# Varying a minibinder against an Anaerococcus MarR-family regulator

The starting design was a 63-residue minibinder that laid its first helix across a largely helical surface of the target, a MarR-family transcriptional regulator from Anaerococcus. Its second helix added contacts near the target's C-terminal end.

Target sequence: MDEKLKAMINIFSLLRKANGLNRERANFYGLNDLESMILIQIGMNEKVKQKTLVNKFKAPKQTINSAIMNLKEKGFIGLRTDDNDKRAKNLYLTDKGELRRREVLVPIEEANRAMYEDLGEENIREITRYLELLLDSISNNFMKEER

Starting design: PTPQEIESQQTIVLIMWMRFFDAMYDYLMALYDEDEKAIKKTGKALLKAMKNFFKQYDVLKAM

In silico complex, binder last:
């Protein structure tokens, strides 16, 4: 096997593992990644439509609909008909939904503060620099035909 | 842009980034396995995930 390809697989394997660890945290609170992000978006914006979420997340409409229905079924969000467009639904957080959003965010914030202390400022700076170099390399080698 | 608009865009970029990592891993594993059908399928998915990520990342950088 090509040693260069093997090295790139290892980098993306570690990044995928980090994504998986973040997903395990959200699942502990009964939410997948998308459900967590939808709660955050609704909590930040007072008027959120389903169409807005589809456009923002660039996800299939059915995938967004399923996440919305799961959140509604769990009692975290409600739907209200838009006064100006009777076919449009505005999403809002219930009191239970706001509490759950905080239950997800607070432990994440605490864990990130602890990780900062574990790694220290110098290592955080170096990790950031190397991730920026990786992004630049990907852009230069995969996106050149898009310009 | 407001702090809330920036934070909202950061959330979008994060989920696009996570999809991009997963798609890249799948593509590289298809190459490793020498699976021609998987290479074609995951390559298309990677290009889509990459376009979506960089589009939203460029929006965030401009804020």
């Amino acid at each position: 096997m090509d040693e260069k390809l093997k090295a790139m697989i290892n980098i993306f394997s570690l990044l995928r593992k980090a994504n998986g660890l973040n997903r395990e945290r959200a699942n502990f609170y009964g939410l997948n990644d998308l459900e967590s992000m939808i709660l955050i978006q609704i909590g930040m914006n007072e008027k959120v439509k389903q169409k807005t979420l589809v456009n923002k997340f660039k996800a299939p409409k059915q995938t967004i609909n399923s996440a919305i229905m799961n959140l509604k079924e769990k009692g975290f969000i409600g739907l209200r008909t838009d006064d100006n467009d009777k076919r449009a639904k505005n999403l809002y957080l219930t009191d239970k939904g706001e509490l759950r959003r905080r239950e997800v965010l607070v432990p994440i914030e605490e864990a990130n503060r602890a990780m900062y202390e574990d790694l220290g400022e110098e290592n955080i700076r170096e990790i950031t620099r190397y991730l920026e170099l990786l992004l630049d390399s990907i852009s230069n080698n995969f996106m050149k035909e898009e310009r | 842009p407001t702090p809330q608009e920036i934070e909202s865009q950061q959330t979008i970029v994060l989920i696009m980034w996570m999809r991009f990592f997963d798609a890249m891993y799948d593509y590289l594993m298809a190459l490793y396995d020498e699976d021609e059908k998987a290479i074609k399928k995951t390559g298309k998915a990677l290009l889509k995930a990459m376009k979506n990520f960089f589009k939203q990342y460029d929006v965030l950088k401009a804020m």

The first helix ran from target M37 and Q41, past target R16 and R23, to target L5 and I9. The second rested against target L135, F142 and M143. All structures and binding outcomes here were predicted by computer rather than measured.

## Round 1: Q4→A + M18→N

Binder Q4 only grazed target M44, while binder M18 lay against target N19 and shared a backbone hydrogen bond with it. With the starting design as the baseline, the pair left predicted affinity about level.

The new A4 and N18 reproduced those contacts, suggesting that neither original side chain was essential. The start remained the working design, the version on which further changes were made.

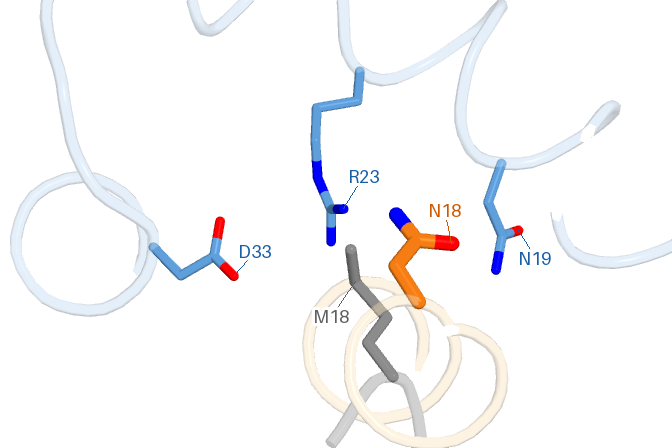
M18→N beside target N19, R23 and D33, with the old side chain in gray, the new one in orange and target residues in blue. Each close-up shows one of several predicted models, with close polar atoms joined by dashes; the text counts only contacts that most of the models share.

## Round 2: D22→Y

Binder D22 formed a salt bridge with target R23. When the binder was modified through D22→Y, its predicted affinity fell.

The variant could not be placed reliably, so its contacts were unknown. Losing a negative charge beside an arginine was a plausible cause, and D22 stayed.

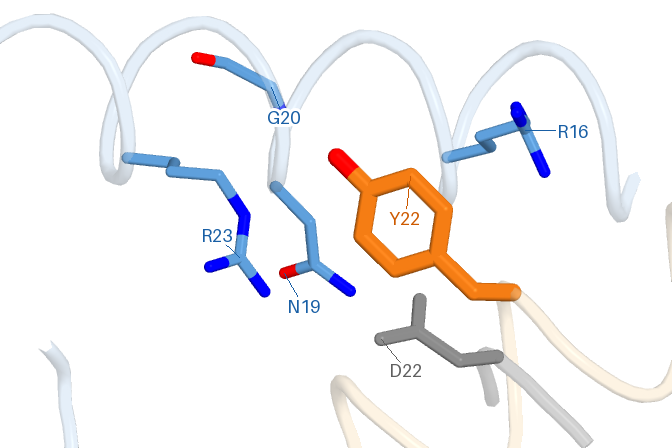
D22→Y with target R16, N19, G20 and R23.

## Round 3: L14→Y

Binder L14 rested on target M37. L14→Y yielded a binder expected to grip the target about as firmly as the working design.

The tyrosine still touched target M37 and added a hydrogen bond to target N22. Such a bond may do little more than replace bonds to water, and the change was set aside.

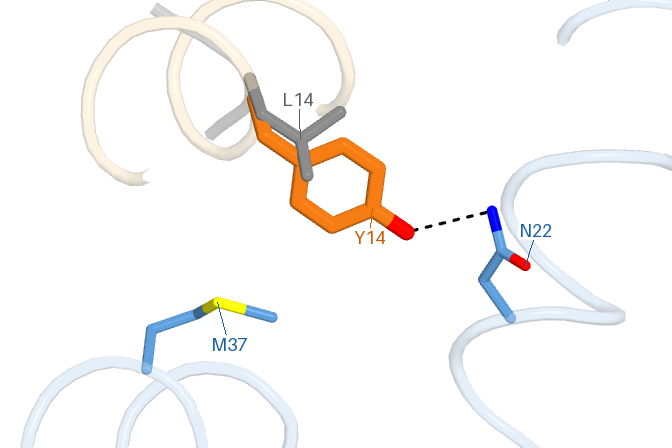
L14→Y with target N22 and M37.

## Round 4: W17→M + Y25→R

Binder W17 contacted target L135, and binder Y25 lay against target S13 and R16. With both replaced, predicted affinity was retained from the working design.

M17 found no lasting partner. R25 touched target F12 and R16 and hydrogen-bonded to target S13, but brought positive charge close to that arginine. Gains and losses may have cancelled; neither change was kept.

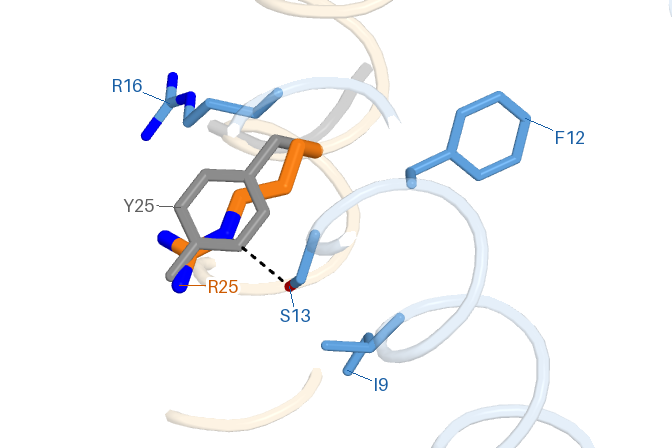
Y25→R with target I9, F12, S13 and R16.

## Round 5: R19→Q + K51→R

Binder R19 hydrogen-bonded to the backbone of target F57 and K58, while K51, on the binder's second helix, paired with target E146. The variant was predicted to bind about as avidly as the working design.

R51 preserved the salt bridge, as suited an exchange of positive residues. Q19 made no persistent contact, suggesting that the backbone bonds were dispensable. The pair was not adopted.

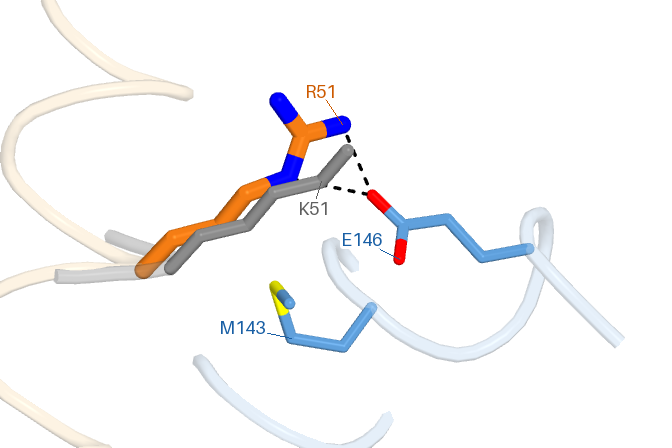
K51→R with target M143 and E146.

## Round 6: S8→E + K55→Q

Binder S8 hydrogen-bonded to target Q41 and K56, whereas binder K55 had no regular partner. Relative to the working design, these changes kept computed affinity at baseline.

E8 touched target M44, hydrogen-bonded to target N45 and formed a salt bridge with target K56; Q55 stayed unengaged. One polar network apparently substituted for another, and the working design stood.

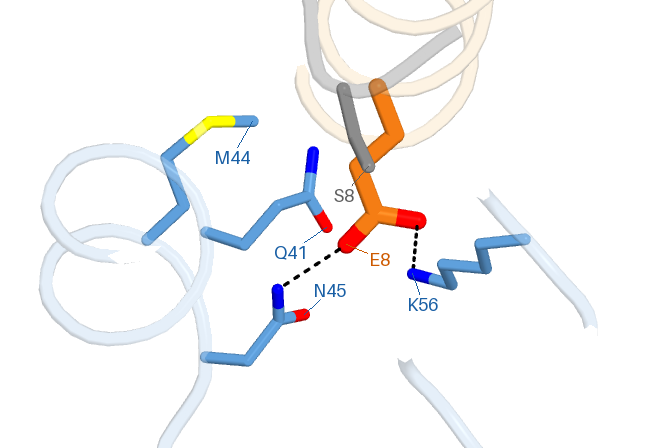
S8→E with target Q41, M44, N45 and K56.

## Round 7: P3→E + K51→R

P3, near the binder's N-terminus, made no sustained contact, and binder K51 bridged to target E146. With these two replaced, modelled affinity held steady.

E3 likewise went unpartnered, while R51 kept the bridge and also lay against target M143. The interface chemistry was probably too similar to matter, and neither change was carried forward.

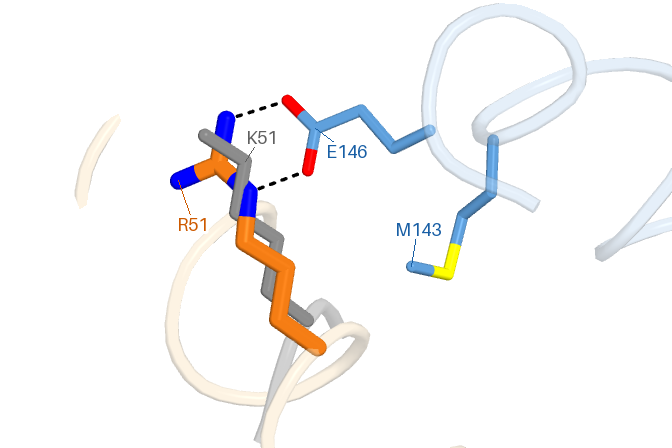
K51→R beside target M143 and E146.

## Round 8: R19→D

This change reversed the charge of binder R19, which reached the backbone of target F57 and K58. It yielded a binder predicted to hold the target about as firmly as the working design.

D19 merely brushed target R23. Together with round 5, this suggested that position 19 contributed little. The arginine stayed.

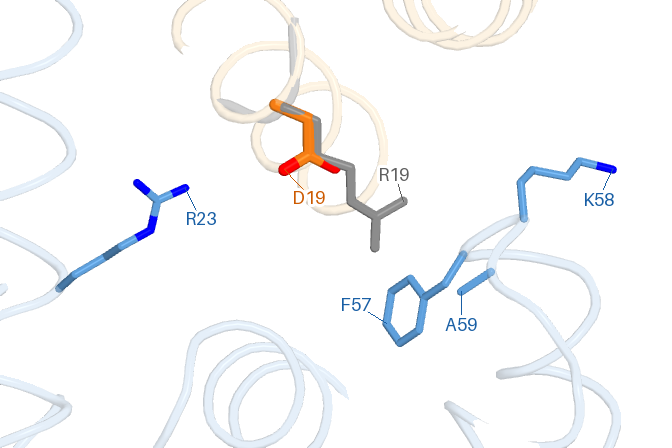
R19→D with target R23, F57, K58 and A59.

## Round 9: D22→S

A small, neutral serine replaced binder D22, the salt-bridge partner of target R23. Predicted affinity was diminished versus the working design.

No dependable bound arrangement emerged. Since both a small and a large replacement had fared worse, lost charge was a likelier explanation than crowding alone. The change was dropped.

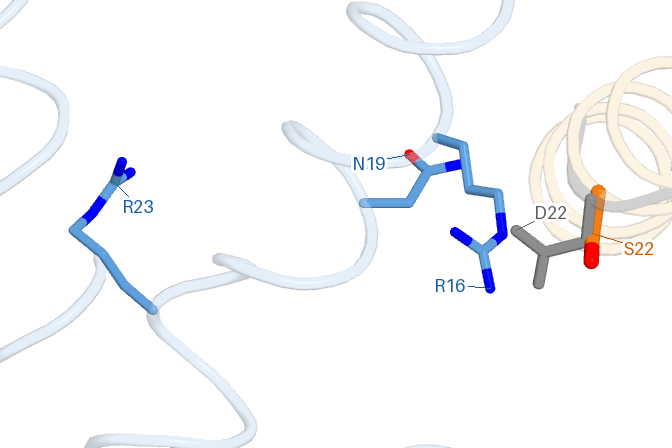
D22→S with target R16, N19 and R23.

## Round 10: I15→Y

Binder I15 sat on a hydrophobic patch formed by target L34, M37 and F57. The binder with I15→Y was expected to bind more avidly than the working design.

Y15 kept those contacts and extended to target D33, while binder I12 gained contact with target Q41. The ring probably covered the patch more fully, its polar tip suiting the acidic edge. This variant became the working design.

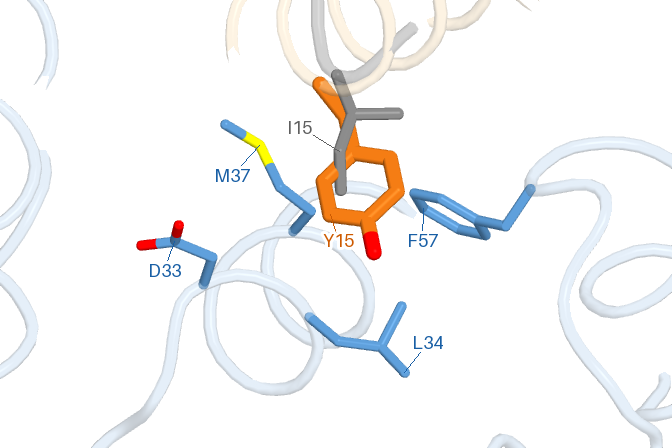
I15→Y with target D33, L34, M37 and F57.

## Round 11: D22→H + Q56→I

Binder D22 now bridged to target R16 as well as R23, and binder Q56 skimmed target N55, K56 and K58. Taking the working design as the baseline, the pair lowered predicted affinity.

H22 lay against target R16 and hydrogen-bonded to target R23, but the salt bridges were gone. I56 remained marginal. The charge loss fitted rounds 2 and 9, although a cost from I56 could not be excluded. Both changes were discarded.

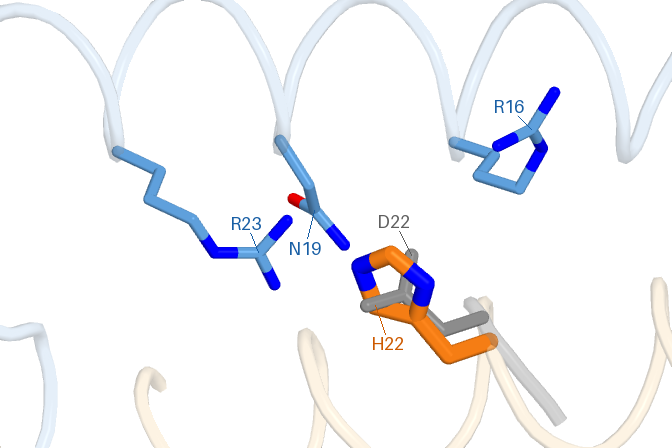
D22→H with target R16, N19 and R23.

## Round 12: T11→F + F21→T

Binder T11 touched target M37, and binder F21 rested on target F12 and L15. When the binder was modified at both sites, its predicted affinity rose sharply.

F11 spread across target M37, I40, M44 and L105, a nonpolar surface well suited to an aromatic ring. T21 still touched target F12 and L15 and added a hydrogen bond to target N19. Better burial at one site and a better polar fit at the other could each have helped, but neither was tested alone. Both joined Y15 in the working design.

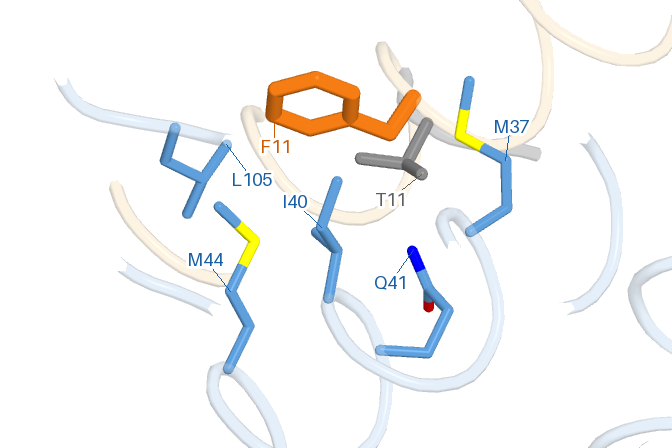
T11→F with target M37, I40, Q41, M44 and L105.

## Round 13: M16→Q + N52→W

Binder M16 lay against target F57 and K58, and binder N52 met the same lysine. The pair yielded a binder modelled to grip about as firmly as the working design.

Q16 exchanged packing for a hydrogen bond to the backbone of target F57, perhaps an even trade. W52, despite its size, still reached only target K58. Neither was retained.

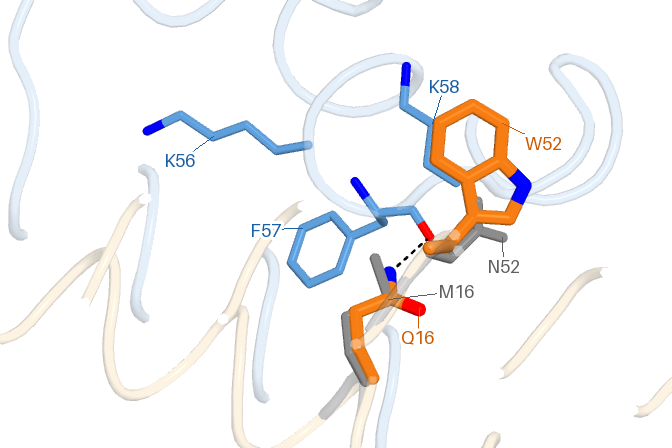
M16→Q + N52→W with target K56, F57 and K58.

## Round 14: Y32→D + Q56→S

Binder Y32 covered target L5, K6 and I9, while binder Q56 now hydrogen-bonded to the backbone of target N55 and K56. Computed affinity was essentially retained from the working design.

D32 still touched target L5 and I9 and formed a salt bridge with target K6; S56 disengaged. The bridge may have offset the losses, or both positions may have mattered little. The working design was unchanged.

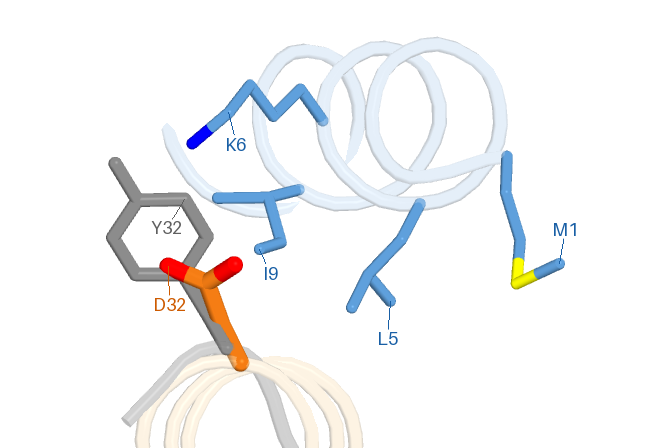
Y32→D with target M1, L5, K6 and I9.

## Round 15: W17→Y + M24→Y

Binder W17 now nestled among target L15, L131 and L135, and binder M24 among target F12, I138 and F142. The variant was expected to bind less avidly than the working design.

Y17 only grazed target L15 and N19. Y24 kept the methionine's partners, but binder Y27 and L46 lost touch with target F142. Either change could have disturbed this hydrophobic cluster, and since W17 had been replaced without net cost in round 4, in an earlier design, its loss could not simply be blamed. The pair was rejected.

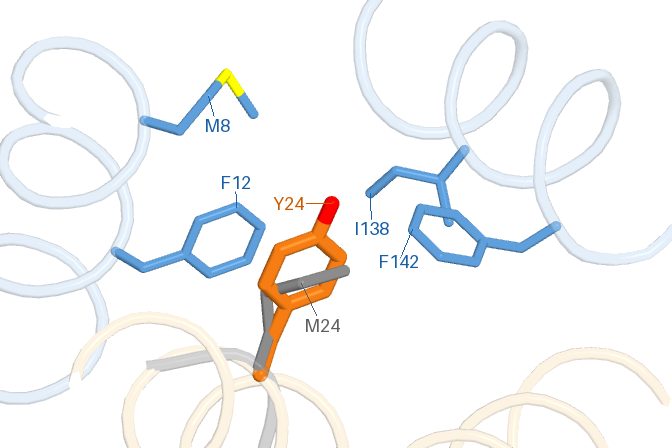
M24→Y with target M8, F12, I138 and F142.

## Round 16: T21→W + M29→W

Binder T21 contacted target F12, L15 and N19, and binder M29 touched target I9. Against the working design, the two tryptophans greatly lowered predicted affinity.

W21 kept only target L15, forfeiting the hydrogen bond, and binder W17 and M24 also lost some packing. W29 still met target I9. Crowding at position 21 was the likelier cause, though the changes were not separated. Neither was kept.

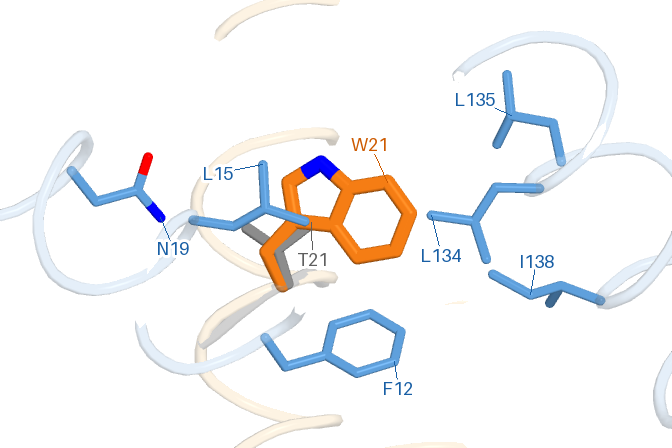
T21→W with target F12, L15, N19, L134, L135 and I138.

## Round 17: F20→L + Y32→D

Binder F20 leaned on target L135 and I138, and binder Y32 on target L5, K6 and I9. Modelled affinity was diminished relative to the working design.

L20 made no stable contact, and D32 touched target M1 and I9 without its earlier salt bridge. Because Y32→D had been tolerated in round 14, suspicion fell on the shorter leucine, although the altered aspartate contacts left some doubt. The pair was dropped.

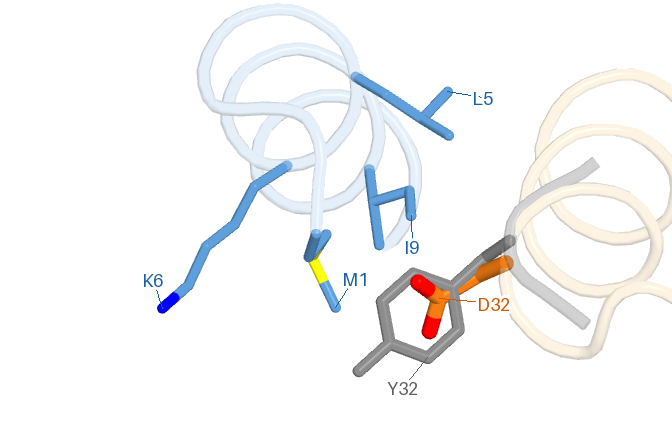
Y32→D beside target M1, L5, K6 and I9.

## The final design and what the target favors

The best design overall came from round 12 and carried T11→F + I15→Y + F21→T. It ranked far above the start in predicted binding, with a confidently modelled interface.

Final design: PTPQEIESQQFIVLYMWMRFTDAMYDYLMALYDEDEKAIKKTGKALLKAMKNFFKQYDVLKAM

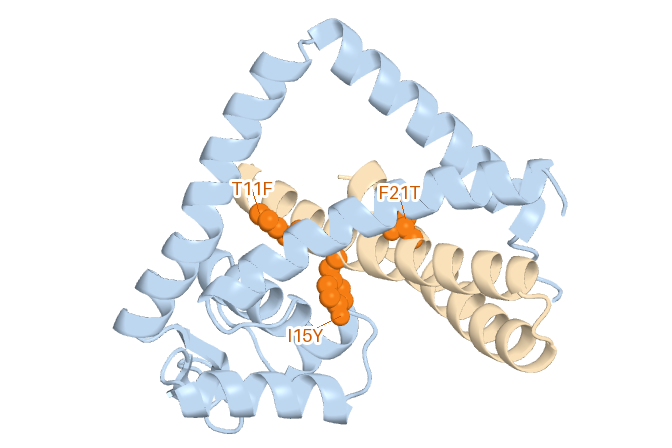
The whole final complex, with the target in pale blue, the binder in pale orange and the side chains from T11→F + I15→Y + F21→T as orange spheres.

The predictions favor a first helix that presents aromatic rings at positions 11 and 15 to the hydrophobic surface around target M37. They also favor a small, hydrogen-bonding residue at binder position 21, near target N19, and aspartate at 22, facing target R16 and R23. Single changes support the choices at 15 and 22, whereas those at 11 and 21 are supported only as a pair. Less directly, the results favor keeping binder W17, F20 and M24 against the nonpolar surface around target F12, L135 and I138.

Binder positions 3, 4, 8, 14, 16, 18, 19, 25, 32, 51, 52, 55 and 56 each accepted a replacement in at least one variant, and new polar contacts there brought no evident gain. The predictions argue against removing the negative charge at binder position 22 and, more tentatively, against great bulk at 21, a smaller side chain at 20, or tyrosines at both 17 and 24.